# Designing a minibinder for a Shewanella oxidoreductase

A tryptophan, one of an adjacent pair in a helix, stands out at the binding site of this target, a protein disulfide oxidoreductase from Shewanella. Every structure and binding outcome here is computed, not measured.

Target sequence: MVFSAGLDMWRGRDIPEDTLPGISGITLSGESVDIAALSSDQAVLVYFWGSWCPVCNLVSPAVDILATRYPVVTVAMNSGSDDKMVRYLKHKGYEFEVLNDSSNSIAKAWSVQLTPTIMVFKDGELKHYTTGFTSLPGMWWRMLFA

Starting binder, 78 residues: QIIIIQIIIKIAFIKEVIKMAEEMAEKFERRRRRRRREGDEEEEEEEEEEDRMAIILFFAESPEDFEAFSIAFLRRLR

Predicted complex (target, then binder):
């Protein structure tokens, strides 16, 4: 049995609210994104993952479906060059936006230690934080009520 | 009481979850057809097992998530 709400509060306590880093950059598709700006009118899901991550093979398909309905930006950690990631996304059939964080600078700024990690932002604020497996319905309700 | 409203909310949630699950299964099938055309039988078998696990875990939603959804939705009605 999974205790989602309790884990969210415990896992999120390591992220200081006063000095929240930004998440921004140019995705592999060439789109310029800034999570604070993007989340001003609607919830945005940010998904930290890597091509080396077995659990991410179970979560990424669900993220891909959510991206057809809601703003989703993903952060690929330690997954190689941009060219390698583009080929990987085509091979897996993933269409979500990817910030290729090959140096892990974004992940380190947010103290992301485990993948998969899901963050939901609204109005520039981190509303939900989960790490490990999160189901599609679990991610979806967090988006709806951020 | 608000039992009828809670039931309606749960039905709407479940209907959309099923729709998302159907879309996910369709994408899995398209990927498997591509593997067959490319002749990559070993990867097709590995992906089929992953797809099966993802579908099973899709329905492993905890009661706490359904309760949180209901509470959040009712608060927005106020």
């Amino acid at each position: 049995m999974v205790f989602s709400a309790g884990l969210d509060m415990w896992r999120g306590r390591d992220i200081p609210e006063d000095t929240l880093p930004g998440i921004s950059g140019i995705t592999l598709s060439g789109e310029s994104v800034d999570i604070a700006a993007l989340s001003s009118d609607q919830a945005v899901l940010v998904y930290f993952w890597g091509s080396w991550c077995p659990v991410c093979n179970l979560v990424s398909p669900a993220v891909d479906i959510l991206a057809t309905r809601y703003p989703v930006v993903t952060v690929a950690m330690n997954s190689g060059s941009d060219d390698k990631m583009v080929r990987y996304l085509k091979h897996k059939g993933y269409e979500f936006e990817v910030l290729n964080d090959s140096s892990n600078s974004i992940a380190k700024a947010w103290s992301v230690q485990l993948t998969p990690t899901i963050m939901v932002f609204k109005d520039g604020e981190l509303k939900h934080y989960t790490t490990g497996f999160t189901s599609l319905p679990g991610m979806w309700w967090r988006m709806l009520f951020a | 009481q608000i039992i009828i409203i809670q039931i309606i909310i749960k039905i709407a949630f479940i209907k959309e979850v099923i729709k998302m699950a159907e879309e996910m299964a369709e994408k899995f099938e398209r990927r498997r057809r591509r593997r067959r055309r490319e002749g990559d039988e070993e990867e097709e078998e590995e992906e089929e097992e992953e797809d099966r696990m993802a579908i099973i875990l899709f329905f492993a939603e905890s009661p706490e998530d359904f309760e949180a959804f209901s509470i959040a939705f009712l608060r927005r009605l106020r």

The binder meets the target with two helices. Each variant is compared with the parent sequence, the best design up to that point.

## F28L

Can leucine stand in for Phe28 in the binder's first helix?

Prediction: The variant binds worse. Phe28 rests against target Pro61, and with leucine no reliable pose emerges. A flat ring may cover proline better.

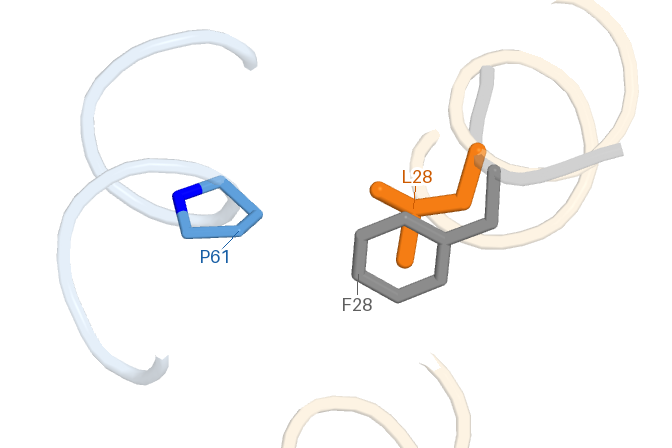
F28L beside target Pro61, with the old side chain gray, the new one orange and target residues blue. Here and below, any dashes link polar atoms that lie close in one sampled model; a bond that most other predictions lack is treated as absent in the text.

## A68G

What does glycine do at position 68, in the second helix?

Prediction: Binding is about the same, so alanine stays. Glycine nearly loses alanine's contact with target Trp141, but binder Ala72 now reaches that ring, perhaps compensating.

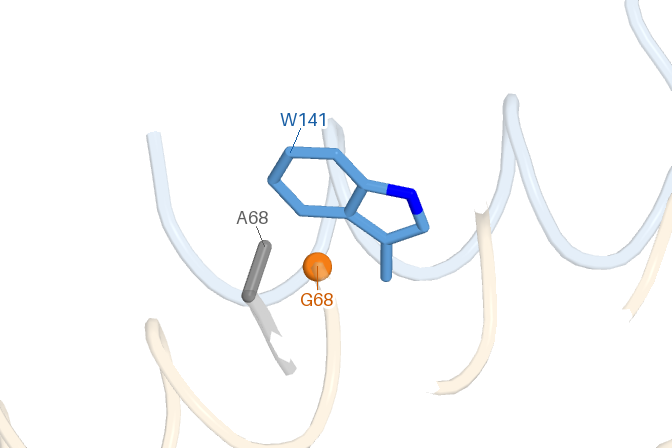
A68G near target Trp141.

## E23R + R34V

How do these first-helix substitutions fare together?

Prediction: They weaken binding, leaving the pose uncertain. Binder Glu23 forms a salt bridge with target Arg69, which arginine could repel. Valine cannot reproduce Arg34's hydrogen bonds to the target backbone at Lys90 and His91. Either could be responsible.

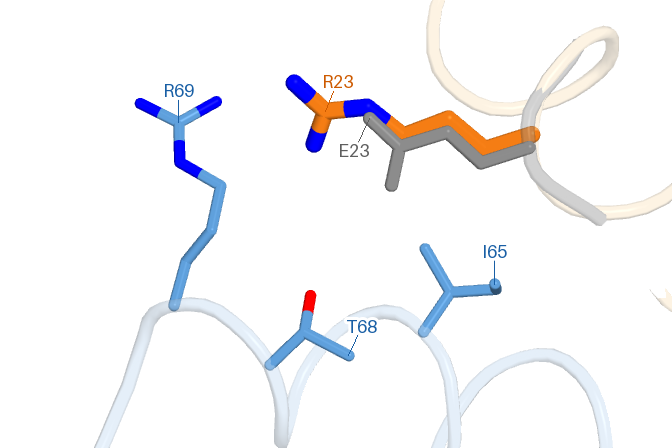
E23R with target Ile65, Thr68 and Arg69.

## E50L

Does leucine suit binder position 50?

Prediction: Binding weakens, and no dependable pose is found. Glu50 hydrogen-bonds to target Asn57 and pairs with target Lys92. Leucine can do neither, suggesting that this spot needs polarity.

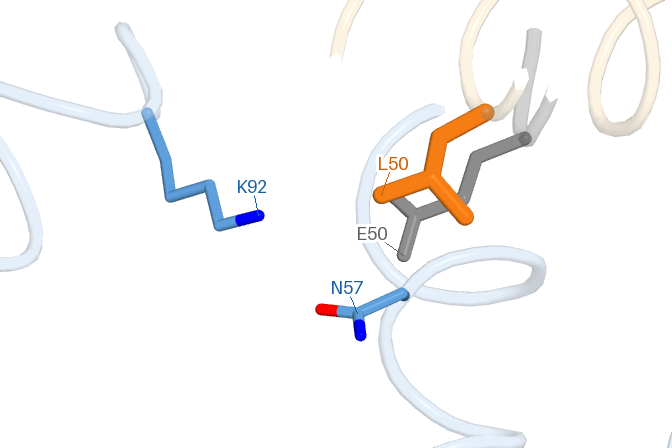
E50L with target Asn57 and Lys92.

## E23L + F58E + F73M

What follows from changing both helices at once?

Prediction: This variant binds better and becomes the parent sequence. Leu23 trades the salt bridge with target Arg69 for packing against target Ile65. Where Phe58 lay against target Leu136, Glu58 hydrogen-bonds to that residue's backbone and touches target Phe133. Met73 keeps the contact with target Phe145, and binder Phe59 gains one with target Pro137. No single substitution can claim the credit.

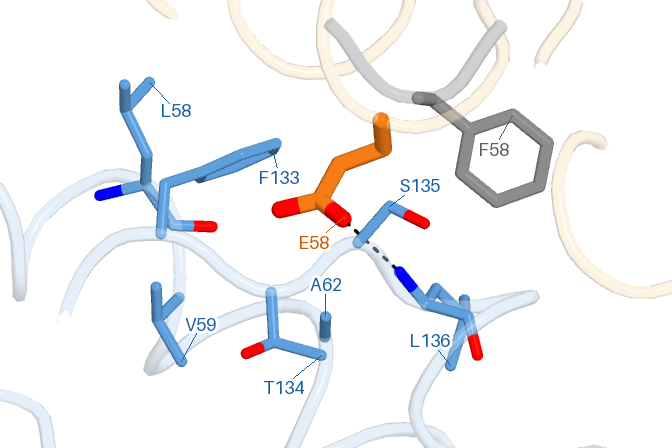
F58E among target residues including Phe133, Ser135 and Leu136.

## F13Y + E58R

How does the binder respond to an added hydroxyl and a reversed charge?

Prediction: It binds far worse, with no trustworthy pose. Phe13 sits against target Trp140, where a hydroxyl may fit poorly. Arginine may disrupt Glu58's fit against target Phe133 and Leu136. The two effects cannot be separated.

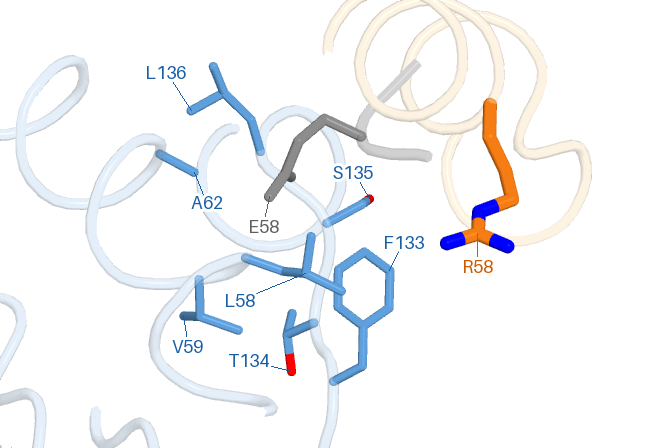
E58R, overlaid on the parent sequence's pose, near target Phe133 and Leu136.

## F59H

Can histidine replace binder Phe59?

Prediction: Binding weakens sharply, and the pose is unresolved. Phe59 leans on target Pro137, a nonpolar surface that a smaller, more polar ring probably suits less well.

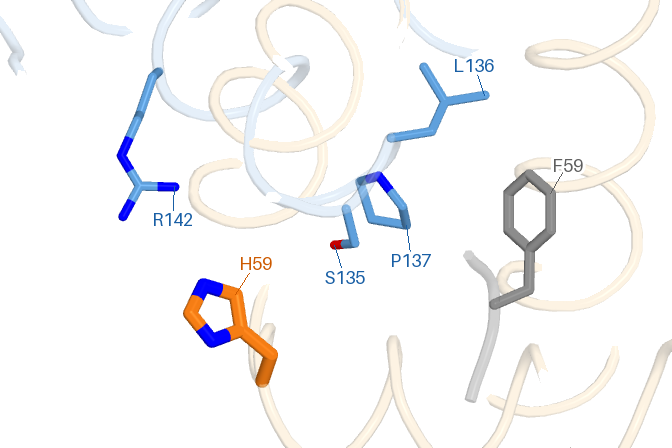
F59H, overlaid on the parent sequence's pose, near target Leu136 and Pro137.

## K27E

What does reversing the charge at binder position 27 do?

Prediction: The variant binds much worse and lacks a reliable pose. Lys27 forms salt bridges with target Asp64 and Glu95 while lying against target Ile65. Glutamate likely turns attraction into repulsion.

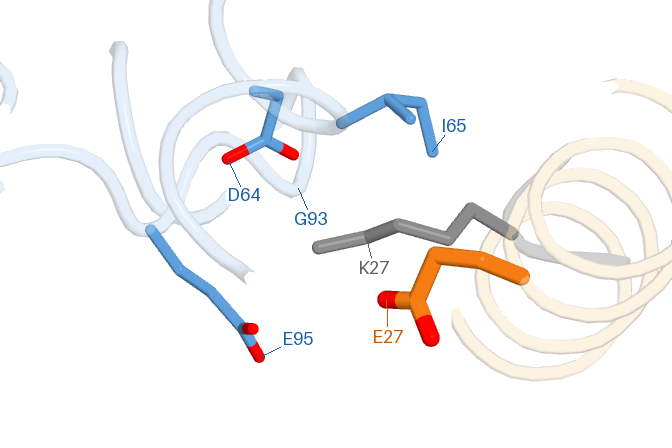
K27E, overlaid on the parent sequence's pose, near target Asp64, Ile65 and Glu95.

## D65N

What happens when binder Asp65 becomes its neutral amide?

Prediction: Binding is greatly weakened, with no clear pose. Asp65 hydrogen-bonds to target Ser135 and Trp141. Asparagine is similar in size, so the loss of charge or of an accepting oxygen probably matters.

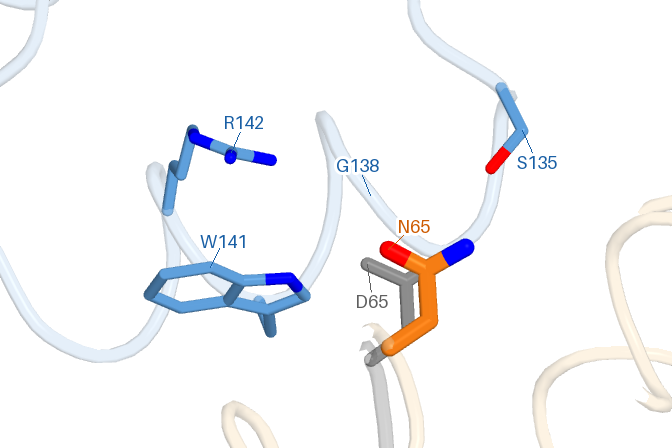
D65N, overlaid on the parent sequence's pose, near target Ser135, Trp141 and Arg142.

## R76A

How does alanine fare near the binder's C-terminus?

Prediction: It strengthens binding and is carried forward. Arg76 hydrogen-bonds to the backbone of target Leu144 and touches target Phe145, whereas alanine makes no lasting target contact. The contacts do not explain the gain.

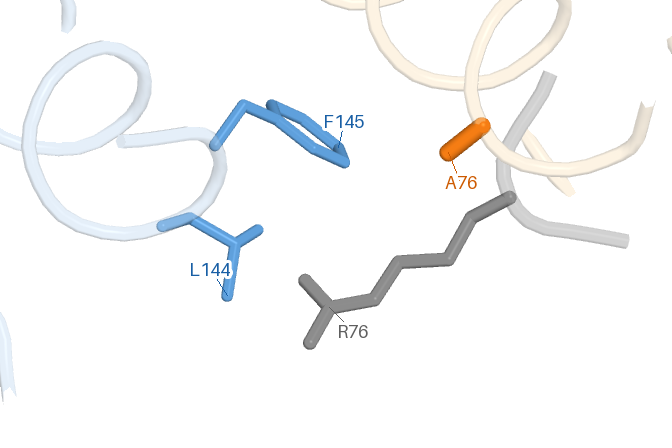
R76A near target Leu144 and Phe145.

## E58A

What comes of shortening binder Glu58 to alanine?

Prediction: The variant binds worse. Ala58 hydrogen-bonds to target Leu136, backbone to backbone, but loses glutamate's packing against target Phe133. That side-chain contact may be useful.

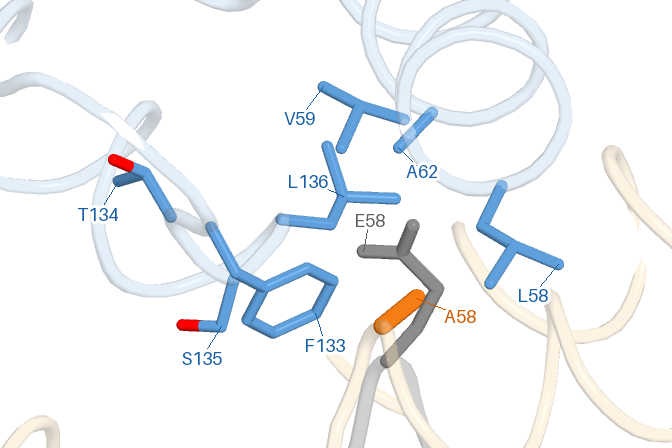
E58A with target Phe133, Ser135 and Leu136.

## E58Y

And tyrosine at the same position?

Prediction: Binding is far weaker, and no convincing pose remains. Glu58's contacts with target Phe133 and Leu136 may be hard for tyrosine to reproduce. Phenylalanine is accommodated here in the starting design, so ring size alone is an unlikely explanation.

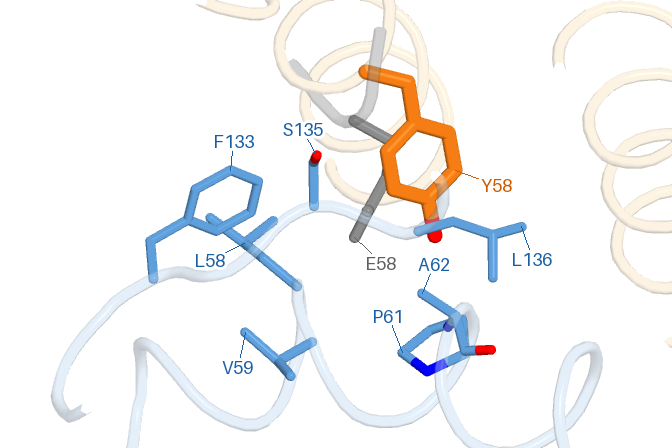
E58Y, overlaid on the parent sequence's pose, near target Ala62, Phe133 and Leu136.

## R35L + S62L

What does a new leucine in each helix do?

Prediction: The pair strengthens binding and joins the parent sequence. Leu35 packs against target His91, replacing arginine's hydrogen bond to that residue's backbone, a bond binder Arg31 now makes. Leu62, like serine, only grazes target Pro137. Neither substitution is tested alone.

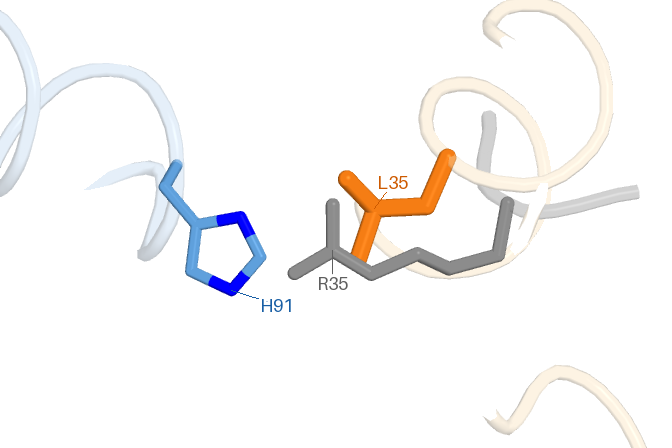
R35L beside target His91.

## E16A

How does the binder fare with alanine for Glu16?

Prediction: It binds better, and the substitution is kept. Alanine gives up the salt bridge with target Arg69 but still touches target Trp140. Binder Met24 gains contact with target Leu136, while binder Lys27 loses its bridge to target Glu95. A small side chain may let the helix settle differently.

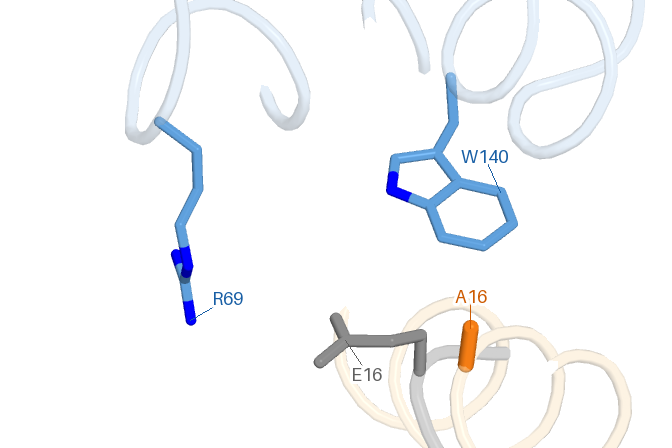
E16A with target Arg69 and Trp140.

## E43Q

Does the charge on binder Glu43 matter?

Prediction: Binding is essentially unchanged, and glutamate stays. Glutamine still packs against target His91 but drops the hydrogen bond to it, suggesting that this bond adds little.

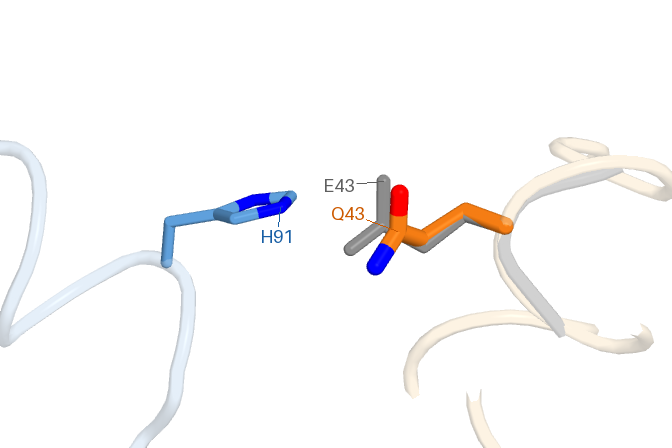
E43Q beside target His91.

## R31I + L35F + L62I

What do these hydrophobic replacements do together?

Prediction: They weaken binding severely, leaving no credible pose. In the parent sequence, Arg31 lies near the like-charged target Lys92, Leu35 no longer has a steady target contact, and Leu62 skims target Pro137. These sparse contacts neither explain the loss nor single out a substitution.

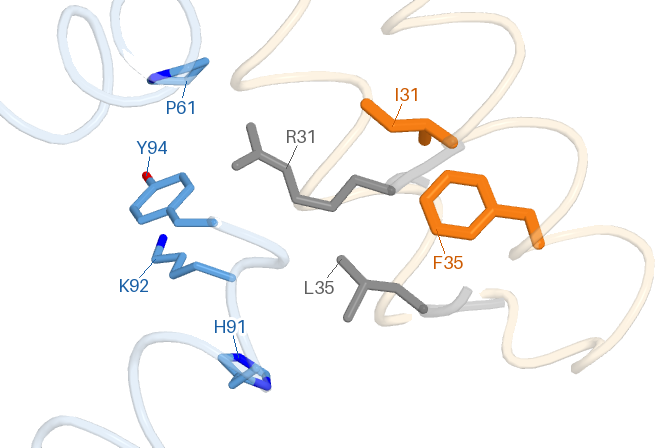
R31I + L35F near target Pro61, His91, Lys92 and Tyr94.

## The final design

The best design carries E16A + E23L + R35L + F58E + S62L + F73M + R76A. It is predicted to bind far better than the starting binder, with a confidently modelled interface.

Final sequence: QIIIIQIIIKIAFIKAVIKMAELMAEKFERRRRRLRREGDEEEEEEEEEEDRMAIILEFAELPEDFEAFSIAMLRALR

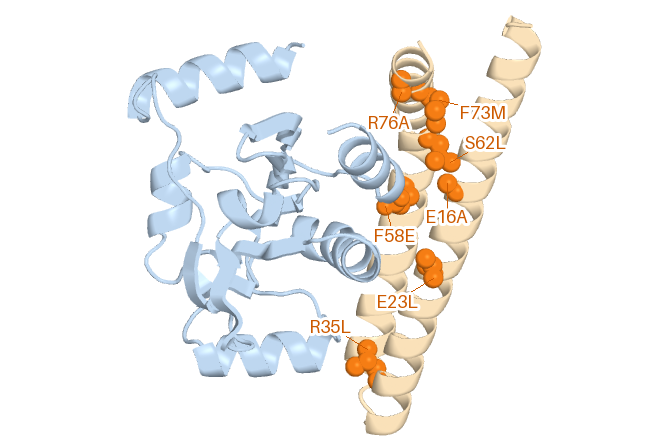
The final complex, with the target pale blue, the binder pale orange and side chains that differ from the start as orange spheres.

## What this target wants

The predictions favor nonpolar cover for the target's Leu136, Pro137, Trp140, Trp141 and Phe145, supplied by binder Ala16, Val17, Met20, Phe69, Ala72 and Met73. Binder Leu23 and Met24 cover target Ile65. Phenylalanine is preferred to leucine at binder position 28, against target Pro61, and to histidine at position 59.

They also favor specific polar partners on the binder: Lys27 for target Asp64, Glu50 for target Asn57, Asp65 for target Ser135, and Glu58 for target Phe133 and the Leu136 backbone. Avoid reversing the charge at 27, neutralizing 50 or 65, or replacing Glu58 with alanine or tyrosine.

Not every polar contact needs keeping: alanine at binder positions 16 and 76 is predicted to bind better than the charged originals.